The starting design is an 83-residue minibinder that lays its first and third helices against an Inovirus Gp2 family protein from Rhodobacterales. The structures and binding outcomes here are all computational predictions, with nothing measured by experiment.

Target sequence: MIQSALKHFYLRHPVPNPINITLTQKQVVDGQRIDDEISSANFRHFRNLLNSHLFGNAYKRHGRQLAMLVVRENGAWHRHHIHAIIEKPDHLTIEEFIALVLDCWTKTRFGYREHHFEQPTTQERKTGWLNYLLKKRSKDDLASSIDWANSTCFERR

Starting design: MSERERREGLEMALAEAAVRFLFRASRLTREELDDAVREFYETMADARRKGLDPELIAEIERLGRKQIATAYRRNAEREAARR

Modelled complex:
């Protein structure tokens, strides 16, 4: 039921110009082991770097920012992959955007260099990725997966 | 409309309200958050009185508790930054 509600909620205002992204994270930095809260804070730093670079004061003062849907994957070994849909701004090519994202990501404390990017060109690819992001990843719940604070695509409701 | 269809409609509305709450919670001021949390739990109690799916309600409550804790922590961070 919640998965269906999330999907319907997203589809009212999907991420425009969507790029499918998997980002990886370091497991331990300076003796601190990553968890969901550290991962969310690290992604917030990434989001601030990216949006500040793109929009400057329009971001800092007025909240102009890229739309994102952000899902954390938690494994038995505390691996925290980030699976996301991120808006590509119109003025950048896909190559320029990927370079910028990786530059911002690797500047964060837990950002690791391994990654995957895909620009979906068909509705089937967009739907398949969305279903993958919103599927229940553990027996515990979907909420452990959704990064609500960083999923800015929902701000348009 | 059948009773099953009515109940499913109420359960979808509950799930949609929960999604809205989960999204909003980290963006509310402390005072707004206190009110929203009270309303959230009142909504859960009402859903139980209406006999809505207890597994759905339990899942929403687990989601809510985690997000509420996060939202209060973020409010504490914002308050500390202003000082």
């Amino acid at each position: 039921m919640i998965q269906s509600a999330l999907k319907h909620f997203y589809l009212r205002h999907p991420v425009p110009n969507p790029i499918n992204i998997t980002l990886t994270q370091k497991q331990v930095v300076d003796g601190q082991r990553i968890d969901d809260e550290i991962s969310s804070a690290n992604f917030r730093h990434f989001r601030n770097l990216l949006n500040s670079h793109l929009f400057g004061n329009a971001y800092k003062r007025h909240g102009r920012q890229l739309a994102m849907l952000v899902v954390r994957e938690n494994g038995a070994w505390h691996r925290h992959h980030i699976h996301a849909i991120i808006e590509k701004p119109d003025h950048l090519t896909i190559e320029e955007f990927i370079a910028l994202v990786l530059d911002c990501w690797t500047k964060t404390r837990f950002g690791y260099r391994e990654h995957h990017f895909e620009q979906p060109t068909t509705q089937e690819r967009k739907t398949g990725w969305l279903n993958y992001l919103l599927k229940k990843r553990s027996k515990d719940d979907l909420a452990s997966s959704i990064d609500w604070a960083n999923s800015t695509c929902f701000e348009r409701r | 409309m059948s009773e099953r269809e009515r109940r499913e409609g109420l359960e979808m509305a509950l799930a949609e309200a929960a999604v809205r709450f989960l999204f909003r919670a980290s963006r509310l001021t402390r005072e707004e958050l206190d009110d929203a949390v009270r309303e959230f739990y009142e909504t859960m109690a009402d859903a139980r009185r209406k006999g809505l799916d207890p597994e759905l309600i339990a899942e929403i409550e687990r989601l809510g508790r985690k997000q509420i804790a996060t939202a209060y922590r973020r409010n504490a961070e914002r308050e500390a930054a202003r000082r």

Binder Met12, Ala15, Val19, Leu56 and Ile60 cover the target's nonpolar N-terminal stretch, while binder Leu22 and Gln67 meet target Trp148. The third helix adds salt bridges to target Asp141, Glu37 and Arg44.

The first mutant puts glutamate in place of both Leu22, which rests on target Trp148, and Lys66, which grazes target Ala143 and Ser144. By the model it is far less likely to bind, and the parent sequence stands. No reliable placement emerges. A charge against the tryptophan could be costly, but so could the charge reversal at binder position 66.

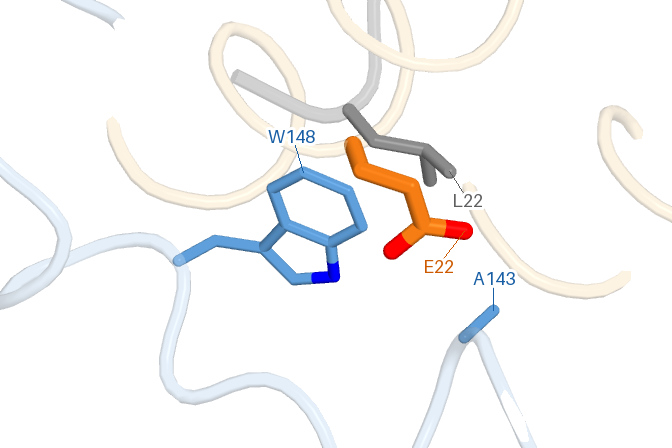
Glutamate (orange) in place of Leu22 (gray), with target Ala143 and Trp148 (blue). Dashes in these pictures mark polar contacts in a single prediction; the text goes by what most predictions agree on, which may be fewer bonds.

Next comes phenylalanine in place of Leu63, a third-helix residue lying against target Ala143. Predicted binding becomes less likely, so leucine stays. The ring also reaches target Ile2, Leu142 and Trp148, but binder Met12 and Ala15 lose target Met1, and binder Leu56 loses target Ile2. Its bulk may disturb that packing.

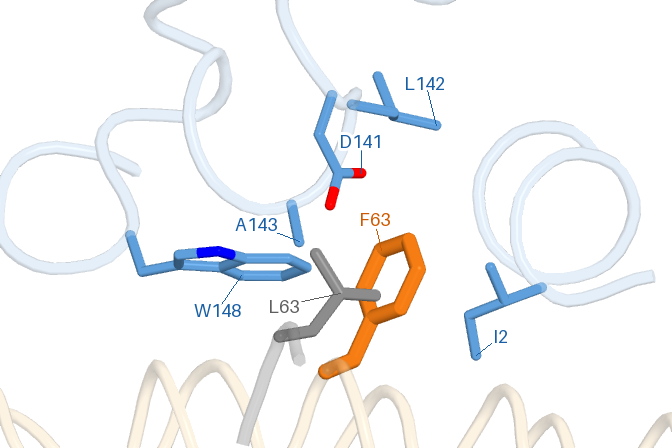
Phenylalanine in place of Leu63, with target Ile2, Leu142, Ala143 and Trp148.

Tyrosine goes in place of Leu56, which covers target Met1 and Ile2 from the third helix. The model finds this mutant less likely to bind, and it is dropped. The tyrosine keeps target Met1, but both it and binder Ile60 lose target Ile2, suggesting that a compact aliphatic side chain fits better.

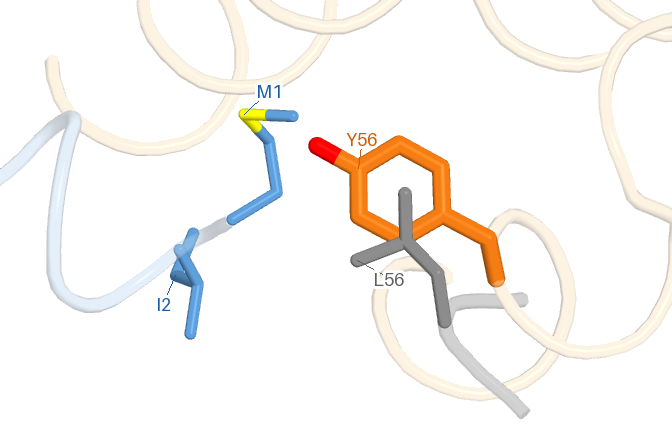
Tyrosine in place of Leu56, with target Met1 and Ile2.

On the first helix, histidine takes the place of Arg27, which hydrogen-bonds to the backbone of target Ala149 and leans on target Glu155. This mutant is more likely to bind, by the model, and becomes the parent sequence. The histidine lies against target Phe154, although binder Glu77 loses its salt bridge to target Arg44. Packing one ring against another may suit this spot better than a long, flexible arginine.

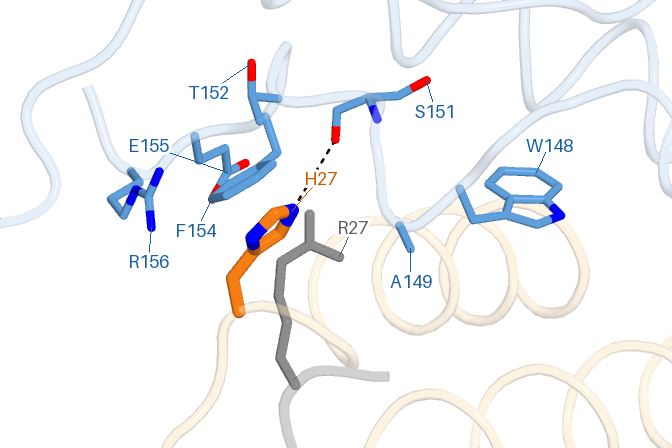
Histidine in place of Arg27, with target Ala149, Phe154 and Glu155 among its neighbors.

Phenylalanine in place of Leu63 returns on this new background, where the leucine still touches target Ala143. The computed likelihood of binding falls steeply, and the substitution is discarded. The ring adds target Ile2 and Leu142, while binder Ala15 loses target Met1 and binder His27 loses target Phe154. Again, local gains seem to be paid for elsewhere.

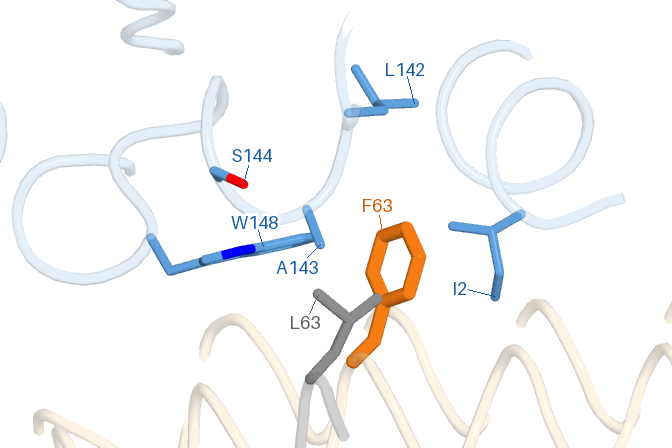
Phenylalanine in place of Leu63, with target Ile2, Leu142, Ala143, Ser144 and Trp148.

Another mutant has tyrosine in place of Gln67, the third helix's contact with target Trp148. It is modeled as less likely to bind, so glutamine remains. The tyrosine still meets the tryptophan, and the binder even gains a hydrogen bond and a salt bridge elsewhere. The contacts do not explain the decline.

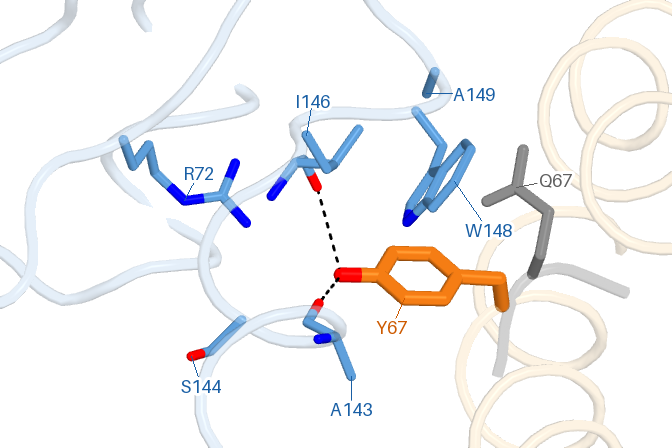
Tyrosine in place of Gln67, with target residues including Ile146, Trp148 and Ala149.

Glutamate in place of Arg7 reverses a first-helix charge that has no lasting contact with the target. The predicted chance of binding is about the same, and the parent sequence is kept. The glutamate finds no partner either.

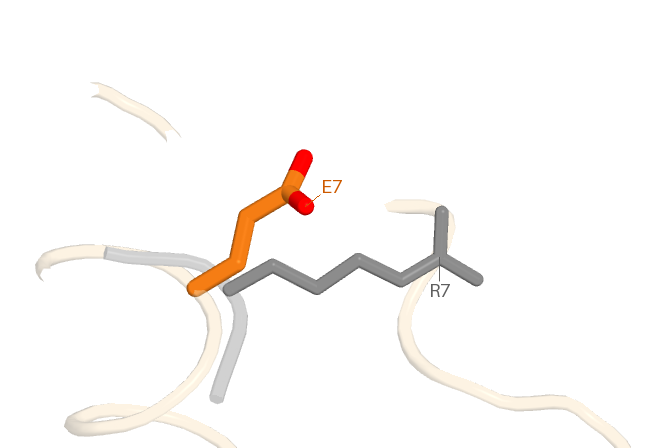
Glutamate in place of Arg7, with no target residue near enough to show.

Further along that helix, aspartate goes in place of Ala15, whose methyl group sits against target Met1. Binding becomes far less likely in the model, and alanine is retained. The aspartate still touches the methionine, but binder Met12 loses target Met1 and Ala5, and binder Leu56 loses target Ile2. A carboxylate is expensive to take out of water and probably disrupts this nonpolar cluster.

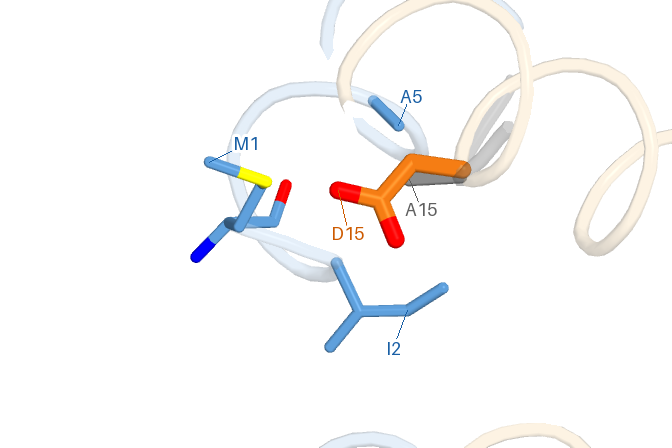
Aspartate in place of Ala15, with target Met1, Ile2 and Ala5.

One turn earlier, aspartate takes the place of Glu11, which only brushes target Met1. The model rates binding about equally likely, and glutamate stays. The shorter acid makes the same glancing contact, so length seems to matter little here.

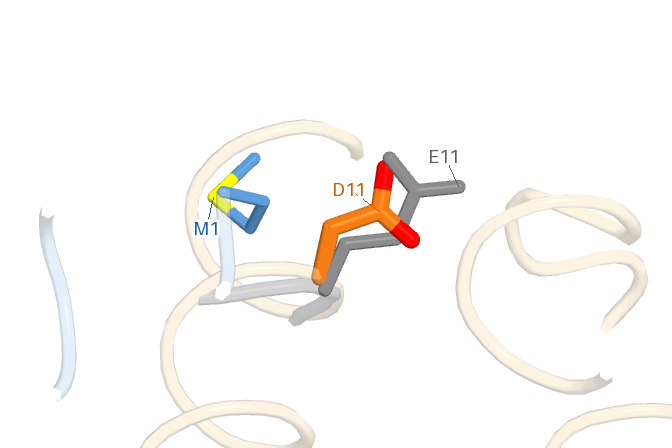
Aspartate in place of Glu11, with target Met1.

A double mutant puts leucine in place of Phe23 and glutamate in place of Leu63. In the parent sequence, the phenylalanine reaches from the first helix to target Leu6, Phe9, Leu69, Trp148, Ser151 and Phe154, while binder Leu63 touches target Ala143. The pair makes binding more likely by the model, and both are carried forward.

Binder Leu23 settles among target Phe9, Tyr10, Trp148, Ser151 and Cys153, and binder Glu63 lies along target Ala143 and Trp148. Binder Val19, Arg24 and Glu59 pick up target Trp148, Cys153 and Ala143, respectively, though binder His27 leaves target Phe154. The smaller leucine may let the helix seat more closely, but neither substitution can be credited alone.

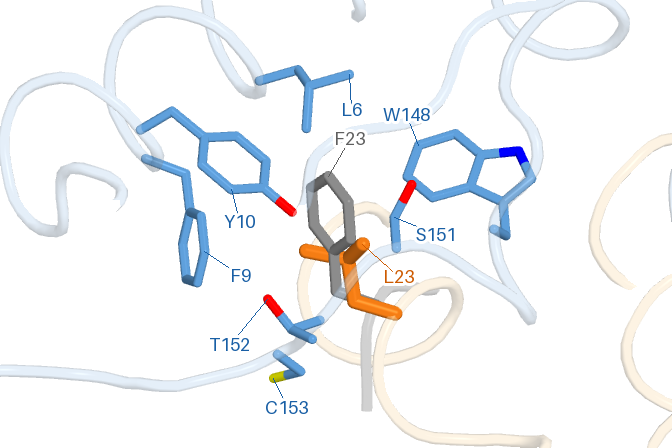
Leucine in place of Phe23, with target Phe9, Tyr10, Trp148, Ser151 and Cys153.

Lysine is then tried in place of Arg20, which forms a salt bridge from the first helix to target Glu155. Modeled binding is about as likely as before, and arginine is kept. The lysine preserves the bridge and touches target Phe9, so either positive side chain appears to serve.

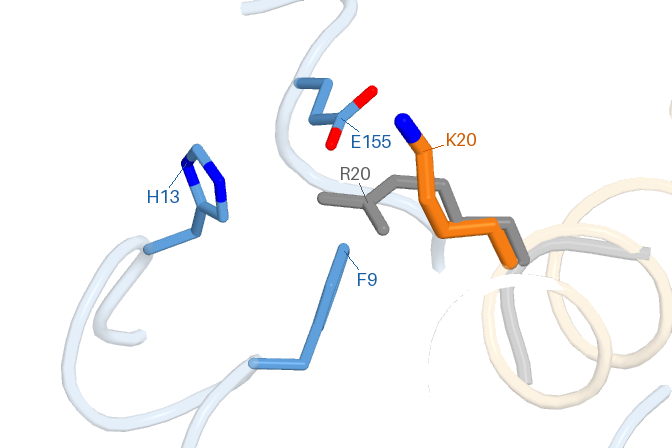
Lysine in place of Arg20, with target Phe9, His13 and Glu155.

A turn away, glutamine goes in place of Arg24, which rests on target Cys153. The predicted likelihood of binding hardly moves, leaving the parent sequence as it is. The glutamine makes no persistent contact, which suggests that touching the cysteine contributes little.

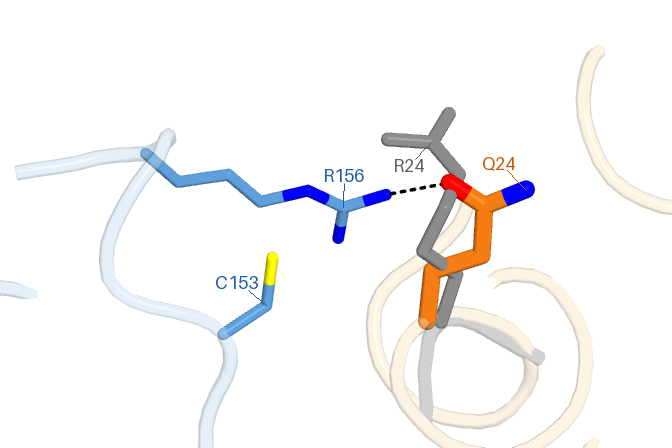
Glutamine in place of Arg24, with target Cys153 and Arg156.

Two first-helix substitutions come together: leucine in place of Glu8, which skims target Met1, and valine in place of Leu22, which lies on target Trp148. The model makes this mutant far less likely to bind, and it is set aside. There is no trustworthy bound arrangement to inspect. Valine is shorter and less suited to a helix, so it may fail to support the tryptophan, though the other substitution could also be responsible.

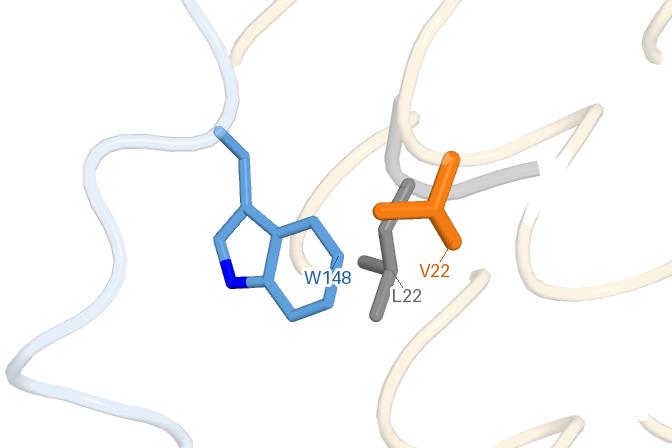
Valine in place of Leu22, with target Trp148.

On the third helix, tryptophan takes the place of Arg74, which presses against target Arg44 and brings two positive charges together. The result is more likely to bind, by the model, and becomes the parent sequence. The indole lies against target Arg44 and Ala149, and binder Ser26 and His27 gain hydrogen bonds to the backbone of target Ala149 and Ser151, respectively. The likely benefit is relief of repulsion, perhaps with a cation–π attraction between arginine and ring.

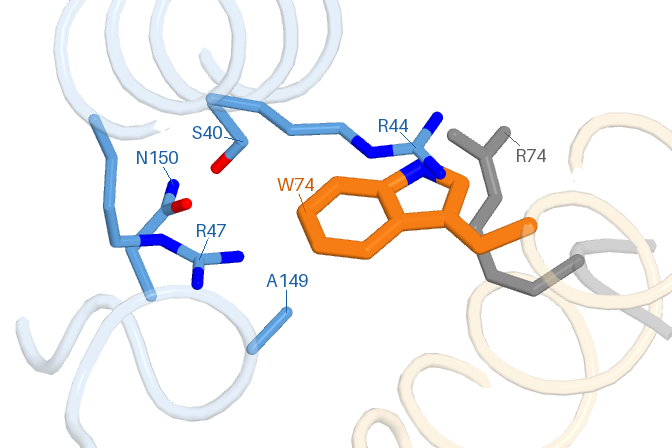
Tryptophan in place of Arg74, with target Ser40, Arg44, Arg47, Ala149 and Asn150.

Valine in place of Ile57 trims a third-helix residue with no stable target contact. Binding is predicted to be about as likely, and isoleucine stays. The valine also remains off the interface, which probably explains the indifference.

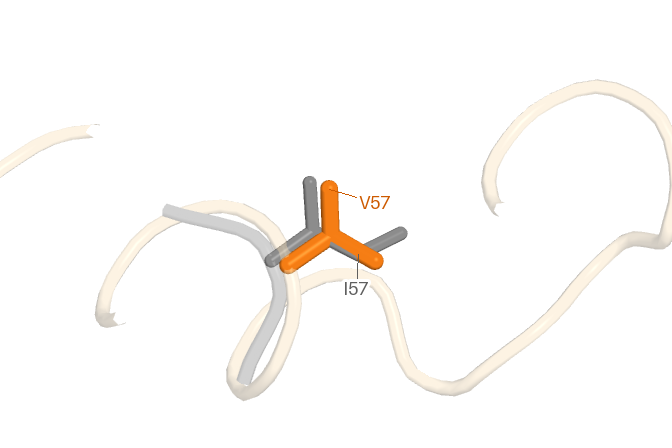
Valine in place of Ile57, with no target residue close enough to draw.

In a binder loop, asparagine goes in place of Asp53, which has no regular partner on the target. The model sees no real change in the chance of binding, so the substitution is not kept. The asparagine is equally unengaged, and a salt bridge that appears between binder Arg73 and target Glu37 brings no evident benefit.

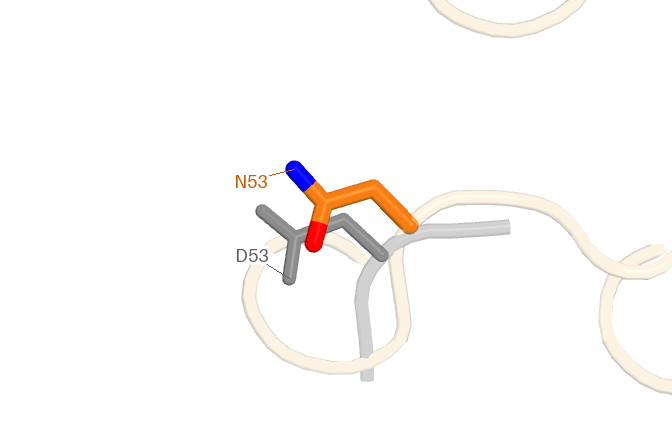
Asparagine in place of Asp53, with no target residue in range.

Valine takes the place of Thr70, which just reaches target Ala149 from the third helix. The computed prospect of binding stays level, and threonine remains. The similarly shaped valine touches just as lightly, and new contacts from binder Trp74 to target Arg44 and Asn150 make no apparent difference.

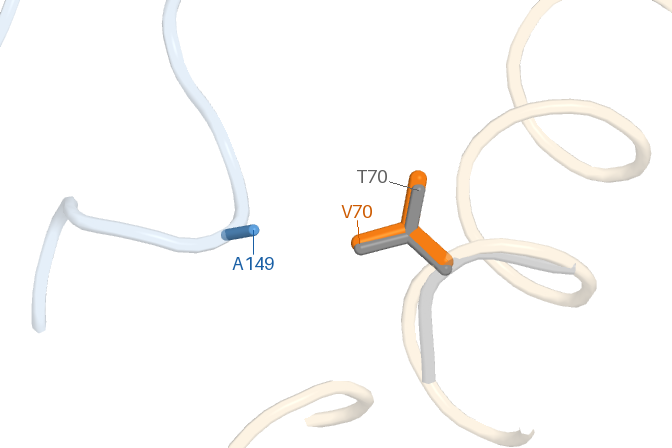
Valine in place of Thr70, with target Ala149.

Valine in place of Thr70, beside target Ala149, is then combined with alanine in place of Asn75, a residue of the same helix that does not engage the target. This mutant is about as likely to bind as the parent sequence, by the model, and is not adopted. Binder Glu63 gains a hydrogen bond to target Trp148, but both new side chains stay peripheral, which may be why so little changes.

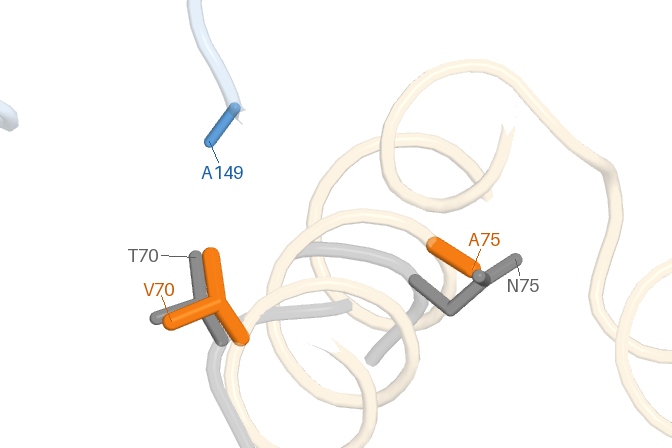
Valine in place of Thr70 and alanine in place of Asn75, with target Ala149.

Glycine goes in place of Ala17, a first-helix residue without a consistent target contact. The modeled likelihood of binding is essentially unchanged, and alanine stays. Glycine makes no contact either, and although it tends to loosen helices, this one seems to tolerate it.

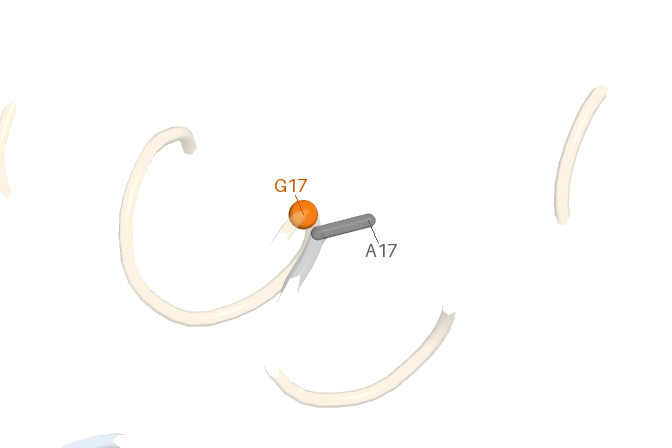
Glycine in place of Ala17, with no target residue near enough to appear.

The best design therefore carries histidine in place of Arg27, leucine in place of Phe23, glutamate in place of Leu63 and tryptophan in place of Arg74. By the model it is far more likely to bind than the starting design, and its interface is predicted with confidence.

Final design: MSERERREGLEMALAEAAVRFLLRASHLTREELDDAVREFYETMADARRKGLDPELIAEIEREGRKQIATAYRWNAEREAARR

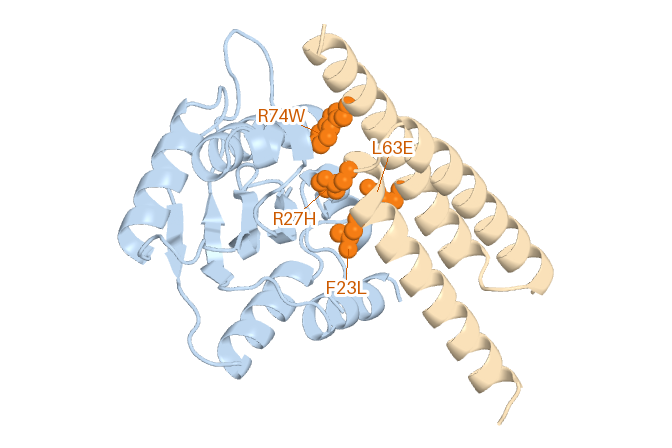
The final complex, with the target pale blue, the binder pale orange and the substituted side chains as orange spheres.

The predictions favor a binder that covers two nonpolar regions. Around target Met1, Ile2 and Ala5, that means binder Met12, a small uncharged Ala15, and aliphatic Leu56 and Ile60. Around target Phe9 and Trp148, it means aliphatic side chains at binder positions 19, 22 and 23, with flexible binder Glu63 and Gln67 flanking the tryptophan. The preferences for binder Leu22, Leu23 and Glu63 rest on double mutants and are less certain.

At the rim, the model prefers tryptophan to arginine at binder position 74, opposite target Arg44. Binder Ser26 and His27 supply hydrogen bonds to the target backbone, and binder Arg20, Arg62 and Glu77 pair with target Glu155, Asp141 and Arg44, respectively. Single substitutions away from the interface change little. The predictions argue against a negative charge at binder position 15, against aromatic rings at 56, 63 and 67, and probably against shortening or charging binder Leu22.